The site on the CBM20 domain of Arabidopsis thaliana 4-alpha-glucanotransferase DPE2 poses a mixed chemical problem. A loop rich in aromatic side chains lies beside a stretch bearing glutamine, aspartate and leucine, so a binder must cover hydrophobic rings while satisfying the polar groups around them. The binder here was a nanobody. All structures and outcomes below are computational predictions, untested by experiment.

Target sequence: KSSKPMVSISFWIPYFTHWGESLLVCGSAPGLGSGNVKKGLLLKPSQQDDQLIWSGSVSVPPGFSSDYCYYVVDDSKSVLRSEFGMKRKLVVPETLTGGESVHLRDLWQS

Starting nanobody: EVQLVESGGGLVQPGGSLRLSCAASGFTVSSYDMAWYRQAPGKGRELVAGINIYGRTHYADSVKGRFTISRDNAKNTLYLQMNSLRPEDTAVYYCAARTPLGGPLGRLKLYWGQGTLVTVSS

Backbone model:
Amino acid sequence: KSSKPMVSISFWIPYFTHWGESLLVCGSAPGLGSGNVKKGLLLKPSQQDDQLIWSGSVSVPPGFSSDYCYYVVDDSKSVLRSEFGMKRKLVVPETLTGGESVHLRDLWQS
Amino acid sequence: EVQLVESGGGLVQPGGSLRLSCAASGFTVSSYDMAWYRQAPGKGRELVAGINIYGRTHYADSVKGRFTISRDNAKNTLYLQMNSLRPEDTAVYYCAARTPLGGPLGRLKLYWGQGTLVTVSS
């Protein structure tokens, strides 16, 4: 009768944007918007000292798999620019237990 | 050397208006993201309004419809027009400017003015 607990995926990426612009993660899996940027994960900025860092998290089951990409969006989630190149791959091992986190440390691909 | 010098603060009654100015030197106001922040006694500094290098503006919810940020490139000056002032708008107002430093790590430089006091009191 037990179900697998969820795993937290934490996104982290340093990237400068002008005020009024935000970073958003979108990927093929439902937890990352099912390919629709409007349904993607809007990241939150943290400006500490001389660095702008974008972060956010989602809860997913073990075994979760998706591609994903970072986008710069305006306040209506219209895409202003996106990463160059192939989309990233995210695979959460079936063996992760609930309460654990996957911490990503990405750099913008230009 | 980048300098930001605020002026235009003062004492005003509720419902009144003030225009703050921020004279910039060492850079062109249109080439940096610029903003007004404020700090009330005993509180942290909060964003009031910003304008980016493309001219897009954004405002804190508490000031939307009452405050307008703008800039005059010929005078190299940032403005904050404050209308319908309320006692809770009382604060030291700071001009800020920021620019990217380049590279892949989101590095930036942030500059602050010295502040100008706005007091809204009946």

Numbering is sequential along each chain and follows no antibody scheme. Initially, CDR1 and CDR2 gathered around target His18 and Trp19, while CDR3 reached across target Phe16 to Gln47 and the Asp50 to Leu52 segment.

## Mutant 1: P100A

P100A, in CDR3, was predicted to be tolerated. Alanine rested against target Phe16 as proline had, suggesting that this contact did not require the ring. The starting sequence remained the working design.

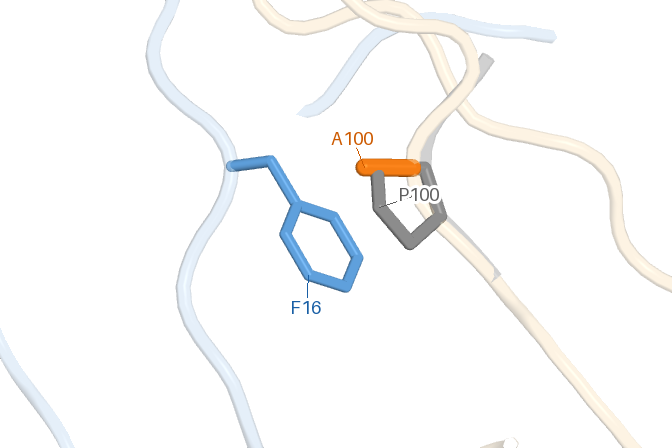
P100A beside target Phe16, with the old side chain gray, the new one orange and target residues blue. Throughout, dashed lines are the polar contacts of just the one model drawn; the discussion ignores those that don't recur across predictions.

## Mutant 2: P100A+G102D+L108F

P100A+G102D+L108F ranked better and became the working design. Binder Phe108 kept leucine's packing against target Phe16, Gln47, Asp50 and Leu52 and its backbone hydrogen bond to Asp50, and also reached Gln51. Binder Gly103 gained a backbone bond to target Phe16, and binder Pro104 met target Trp108, while the new aspartate made no steady contact. The larger ring plausibly helped, but its effect was not isolated.

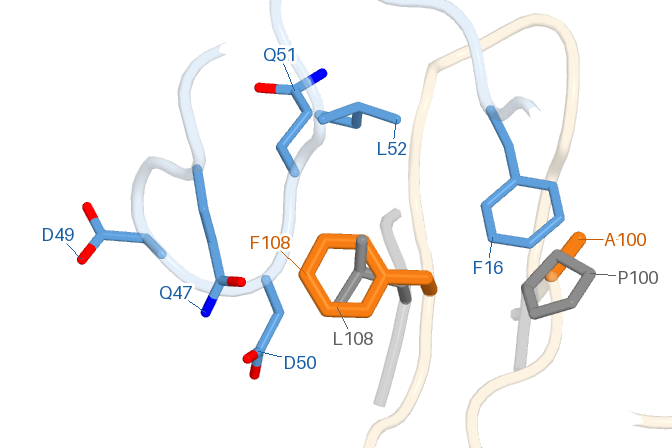
L108F and P100A with target Phe16, Gln47 and Asp49 to Leu52.

## Mutant 3: R98F+P104I+R107H

R98F+P104I+R107H was predicted to weaken binding and was dropped. Binder Arg98 had lain against target Phe16 and Trp19 while hydrogen bonding to the Thr17 backbone. Phenylalanine, which has no side-chain donor, kept only the Trp19 contact. Binder His107 also lacked arginine's bond to the target Asp49 backbone, so lost polar anchoring may explain the decline.

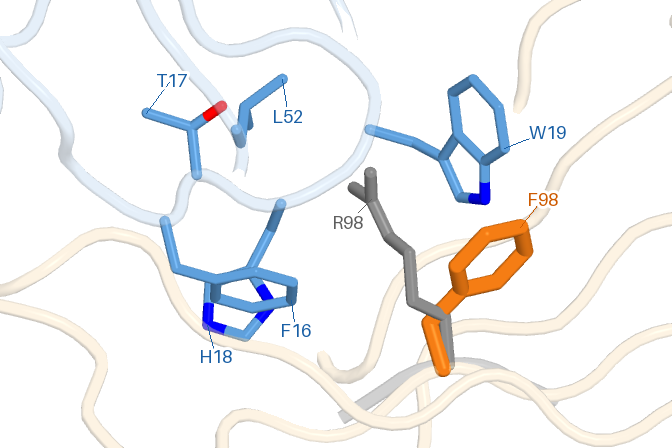
R98F near target Phe16 to Trp19 and Leu52.

## Mutant 4: A100R+P104A+F108A

A100R+P104A+F108A ranked about the same and was not kept. Binder Ala108 packed only against target Phe16, though its backbone bonded to Asp50 and now Gln47, and binder Ala104 lost target Trp108. New binder contacts around target Trp19 may have compensated.

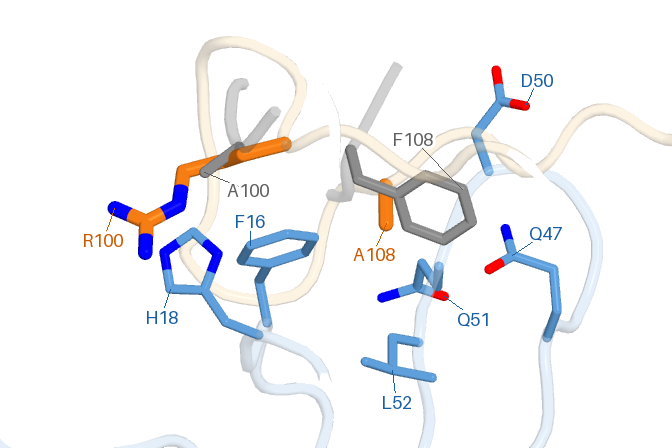
F108A and A100R with target Phe16, His18, Gln47 and Asp50 to Leu52.

## Mutant 5: G103V

G103V left predicted binding essentially unchanged. Valine retained the backbone bond to target Phe16 and added packing on Tyr15 and Phe16, while contacts around target Trp19 were reshuffled. The working design kept its glycine.

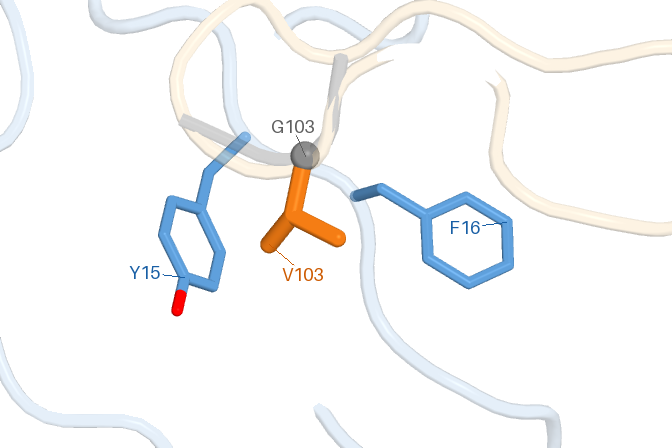
G103V against target Tyr15 and Phe16.

## Mutant 6: F108H

With F108H, the nanobody was less likely to bind, by the model, so phenylalanine stayed. Histidine touched the same target residues and even added hydrogen bonds to Gln47 and the Asp50 backbone. Those bonds may not have repaid the cost of stripping water from a polar ring.

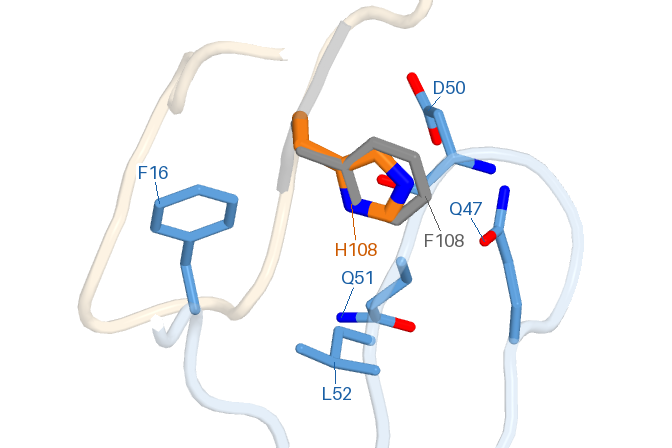
F108H among target Phe16, Gln47 and Asp50 to Leu52.

## Mutant 7: D33F+R98Y+G103F

D33F+R98Y+G103F ranked far worse and was discarded. The model could not place this mutant reliably, leaving its contacts unknown. In CDR1, Asp33 had hydrogen bonded to target His18 and the Trp19 backbone, and binder Arg98 to the target Thr17 backbone. Replacing both with bulky rings probably removed important anchors, though the blame cannot be apportioned.

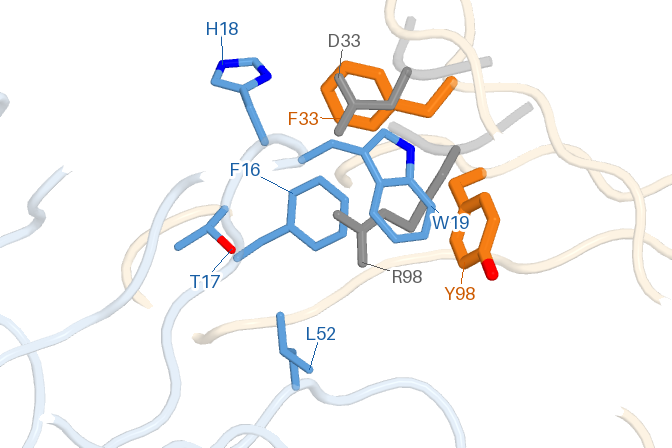
D33F and R98Y with target Phe16 to Trp19 and Leu52.

## Mutant 8: D33V+M34Y+L105Y

D33V+M34Y+L105Y was predicted to be severely damaging and was also dropped. Again, no trustworthy complex emerged. Binder Met34 had only grazed target Trp19, and binder Leu105 had bonded to target Gln51 through its backbone. Loss of binder Asp33, shared with the previous mutant, is the natural suspect, although it was never tested alone.

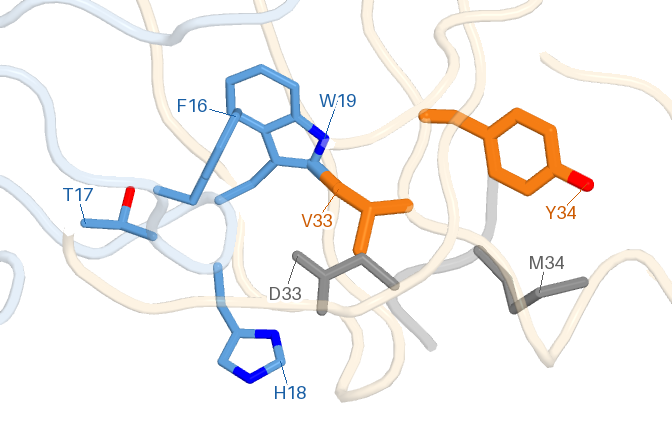
D33V and M34Y beside target Phe16 to Trp19.

## Mutant 9: A100Q+R107P+F108L

A100Q+R107P+F108L was predicted to diminish binding sharply and went no further. Binder Pro107 lost arginine's bond to the target Asp49 backbone and its packing on Gln51, while binder Leu108 fell short of target Gln51 and Leu52. Binder Gly103 also lost its backbone bond, suggesting a wider disturbance of CDR3.

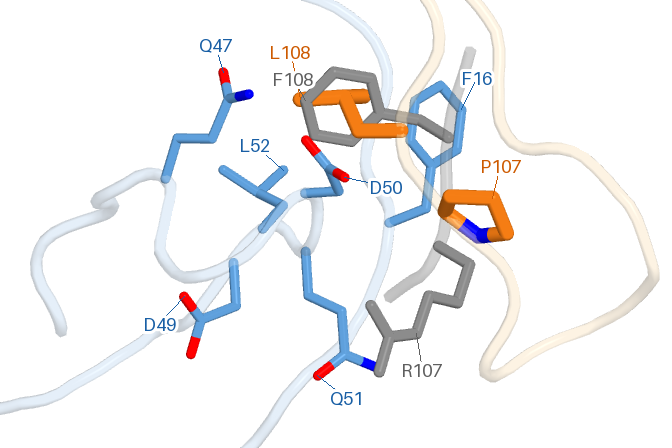
F108L and R107P with target Phe16, Gln47 and Asp49 to Leu52.

## Mutant 10: R107P

R107P alone ranked worse, and arginine was retained. Proline again gave up target Asp49 and Gln51, merely brushing Asp50. It cannot donate a hydrogen bond and constrains the backbone, which probably accounts for part of the previous, larger decline.

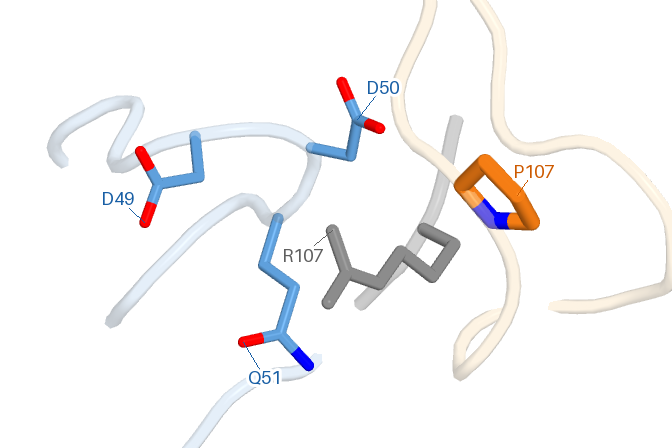
R107P beside target Asp49, Asp50 and Gln51.

## Mutant 11: Y32V+A100R+F108I

Y32V+A100R+F108I was predicted to be neutral and was not adopted. Binder position 32 made no steady contact either way, and binder Arg100 still touched target Phe16. Isoleucine lost target Gln51 and Leu52, perhaps offset by new packing on target Trp19 and a salt bridge from binder Arg107 to target Asp50.

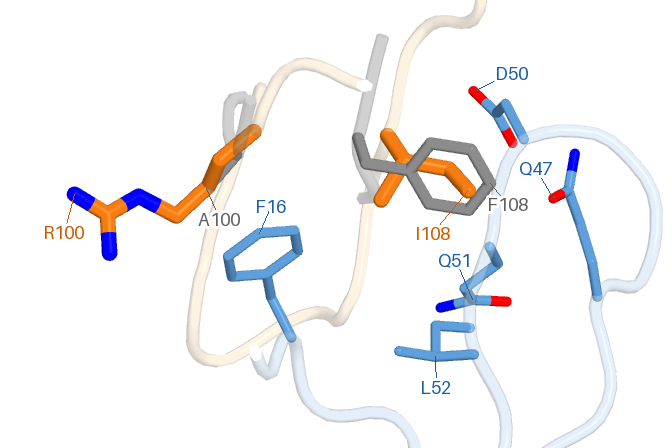
F108I and A100R with target Phe16, Gln47 and Asp50 to Leu52.

## Mutant 12: H58N

H58N, in CDR2, made little difference to the ranking, and the working design stood. Neither the histidine in that design nor its replacement held a steady target contact, consistent with a peripheral position.

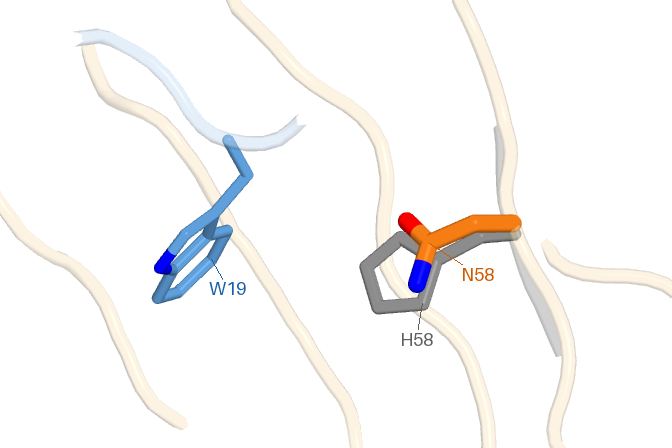
H58N near target Trp19.

## Mutant 13: F108I+K109R+L110Q

F108I+K109R+L110Q was predicted to be tolerated but was not carried forward. Isoleucine again covered less of the target than phenylalanine, and binder position 109 stayed out of contact. A new hydrogen bond from binder Gln110 to target Gln47 may have balanced the loss.

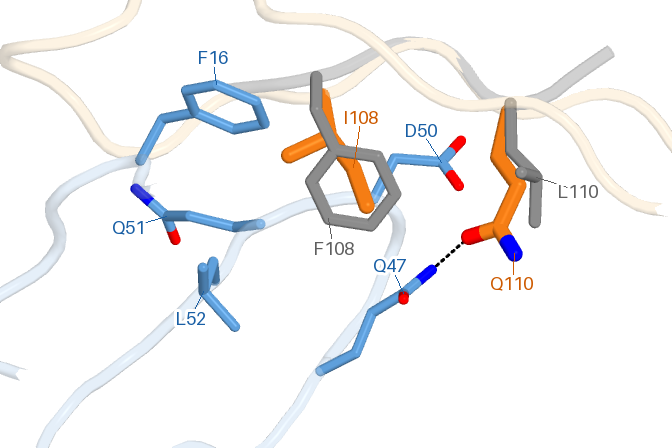
F108I and L110Q with target Phe16, Gln47 and Asp50 to Leu52.

## Mutant 14: A100P

The reversion A100P ranked slightly better and entered the working design. Both residues packed against target Phe16. Elsewhere, the binder gained contacts with target His18 and Trp19 but lost target Trp108 and the backbone bond to Phe16. This trade does not clearly explain the small gain.

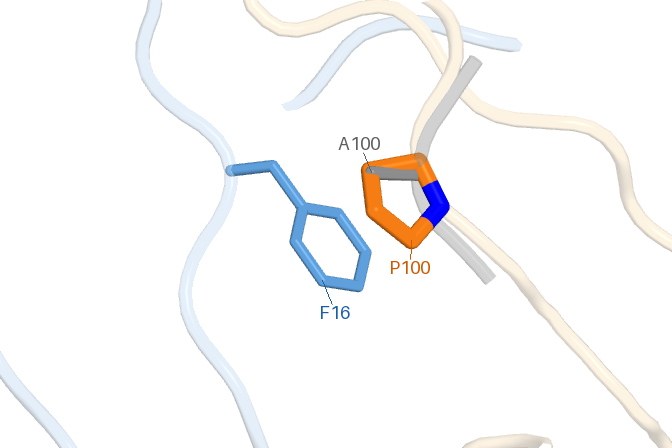
A100P against target Phe16.

## Mutant 15: P100A+G103V+L110Q

P100A+G103V+L110Q was predicted to boost binding and became the working design. Where glycine had made no steady contact, binder Val103 covered target Tyr15 and Phe16 and restored the backbone bond to Phe16. Binder Pro104 regained target Trp108, while binder Gln110, like leucine before it, only skimmed target Gln47. Since G103V and P100A had each been neutral alone, the gain may depend on the combination.

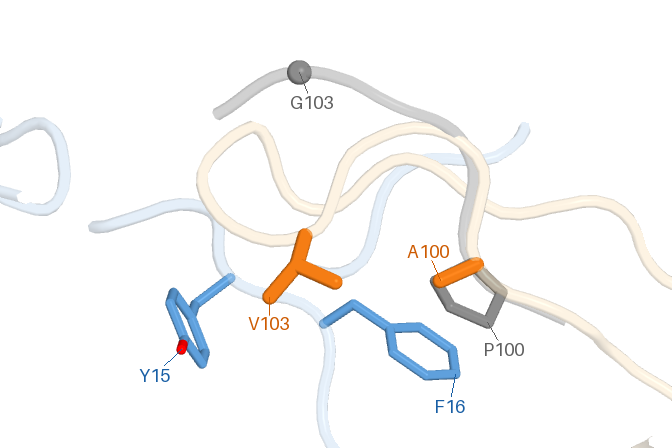
G103V and P100A with target Tyr15 and Phe16, the old binder superimposed on the new pose.

## Mutant 16: F108I

On its own, F108I was predicted to weaken binding and was rejected. Isoleucine kept the backbone bond to target Asp50 but lost Gln51 and Leu52, and contacts around target Trp19 thinned, although new salt bridges formed elsewhere. Phenylalanine's reach therefore seems useful here; accompanying mutations or a different background may have masked its loss earlier.

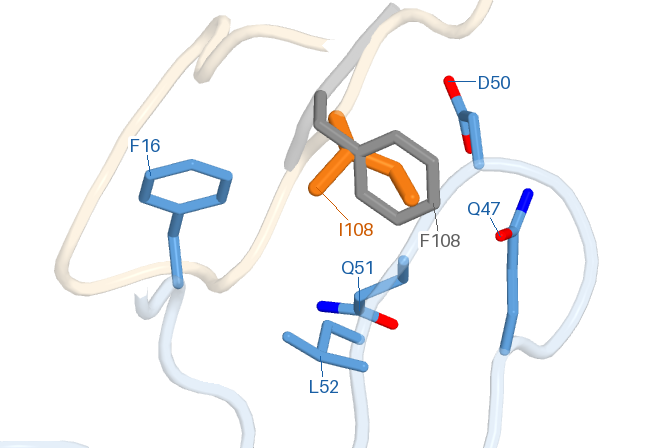
F108I among target Phe16, Gln47 and Asp50 to Leu52.

## Mutant 17: G50Y+I51F+V103W

G50Y+I51F+V103W ranked worse and was set aside. In CDR2, Tyr50 gained contacts with target Trp19 and Gly20, while Phe51 made no steady contact. Binder Trp103 extended to target His18. However, binder Met34 and Leu47 lost target Trp19, and binder Asn52 lost target His18, so the added bulk may have crowded an existing fit.

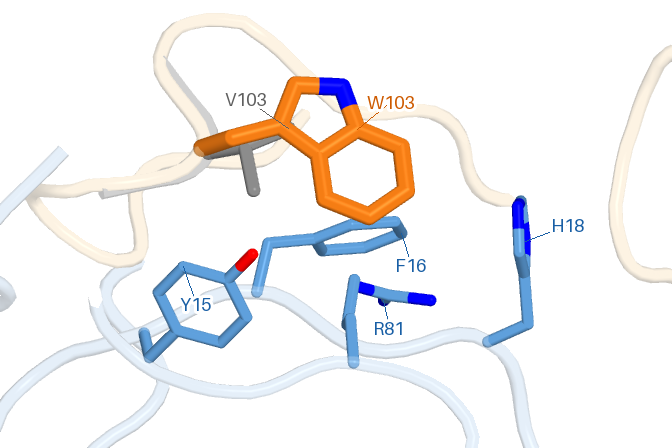
V103W with target Tyr15, Phe16, His18 and Arg81.

## The resulting design

Mutant 15 was the best overall. It carried P100A+G102D+G103V+L108F+L110Q relative to the starting nanobody and ranked far better than it, with a confidently modelled interface.

Final sequence: EVQLVESGGGLVQPGGSLRLSCAASGFTVSSYDMAWYRQAPGKGRELVAGINIYGRTHYADSVKGRFTISRDNAKNTLYLQMNSLRPEDTAVYYCAARTALDVPLGRFKQYWGQGTLVTVSS

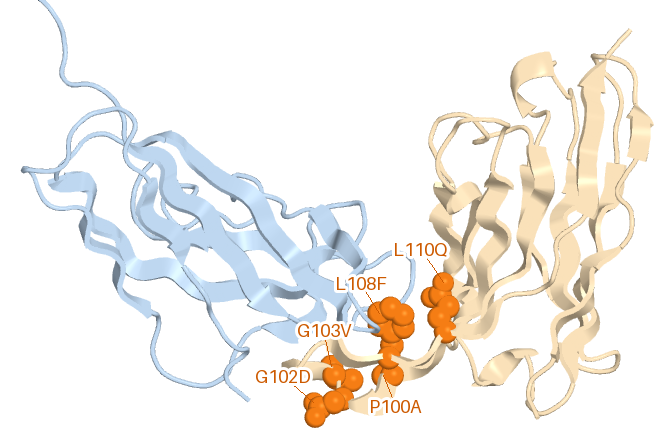
The final complex, with the target pale blue, the binder pale orange and side chains that differ from the start as orange spheres.

## What this target wants

The predictions favor hydrophobic packing held in place by hydrogen bonds, many of them to the target backbone. Binder Asp33 and Arg98 appear to anchor the target's Phe16 to Trp19 loop, supported by binder Asn52 and neighbouring CDR and framework residues. In CDR3, the favored residues are phenylalanine at 108, spanning target Phe16 and Asp50 to Leu52, arginine at 107 beside target Gln51, and, in the final combination, valine at 103 over target Tyr15 and Phe16. Binder positions 32, 58, 100, 109 and 110 seem more permissive.

The predictions disfavor proline at binder position 107 and histidine or isoleucine as lone replacements for binder Phe108. Less directly, combined mutations argue against trading binder Asp33 or Arg98 for hydrophobic or aromatic residues, and against crowding target His18 and Trp19 with additional large rings.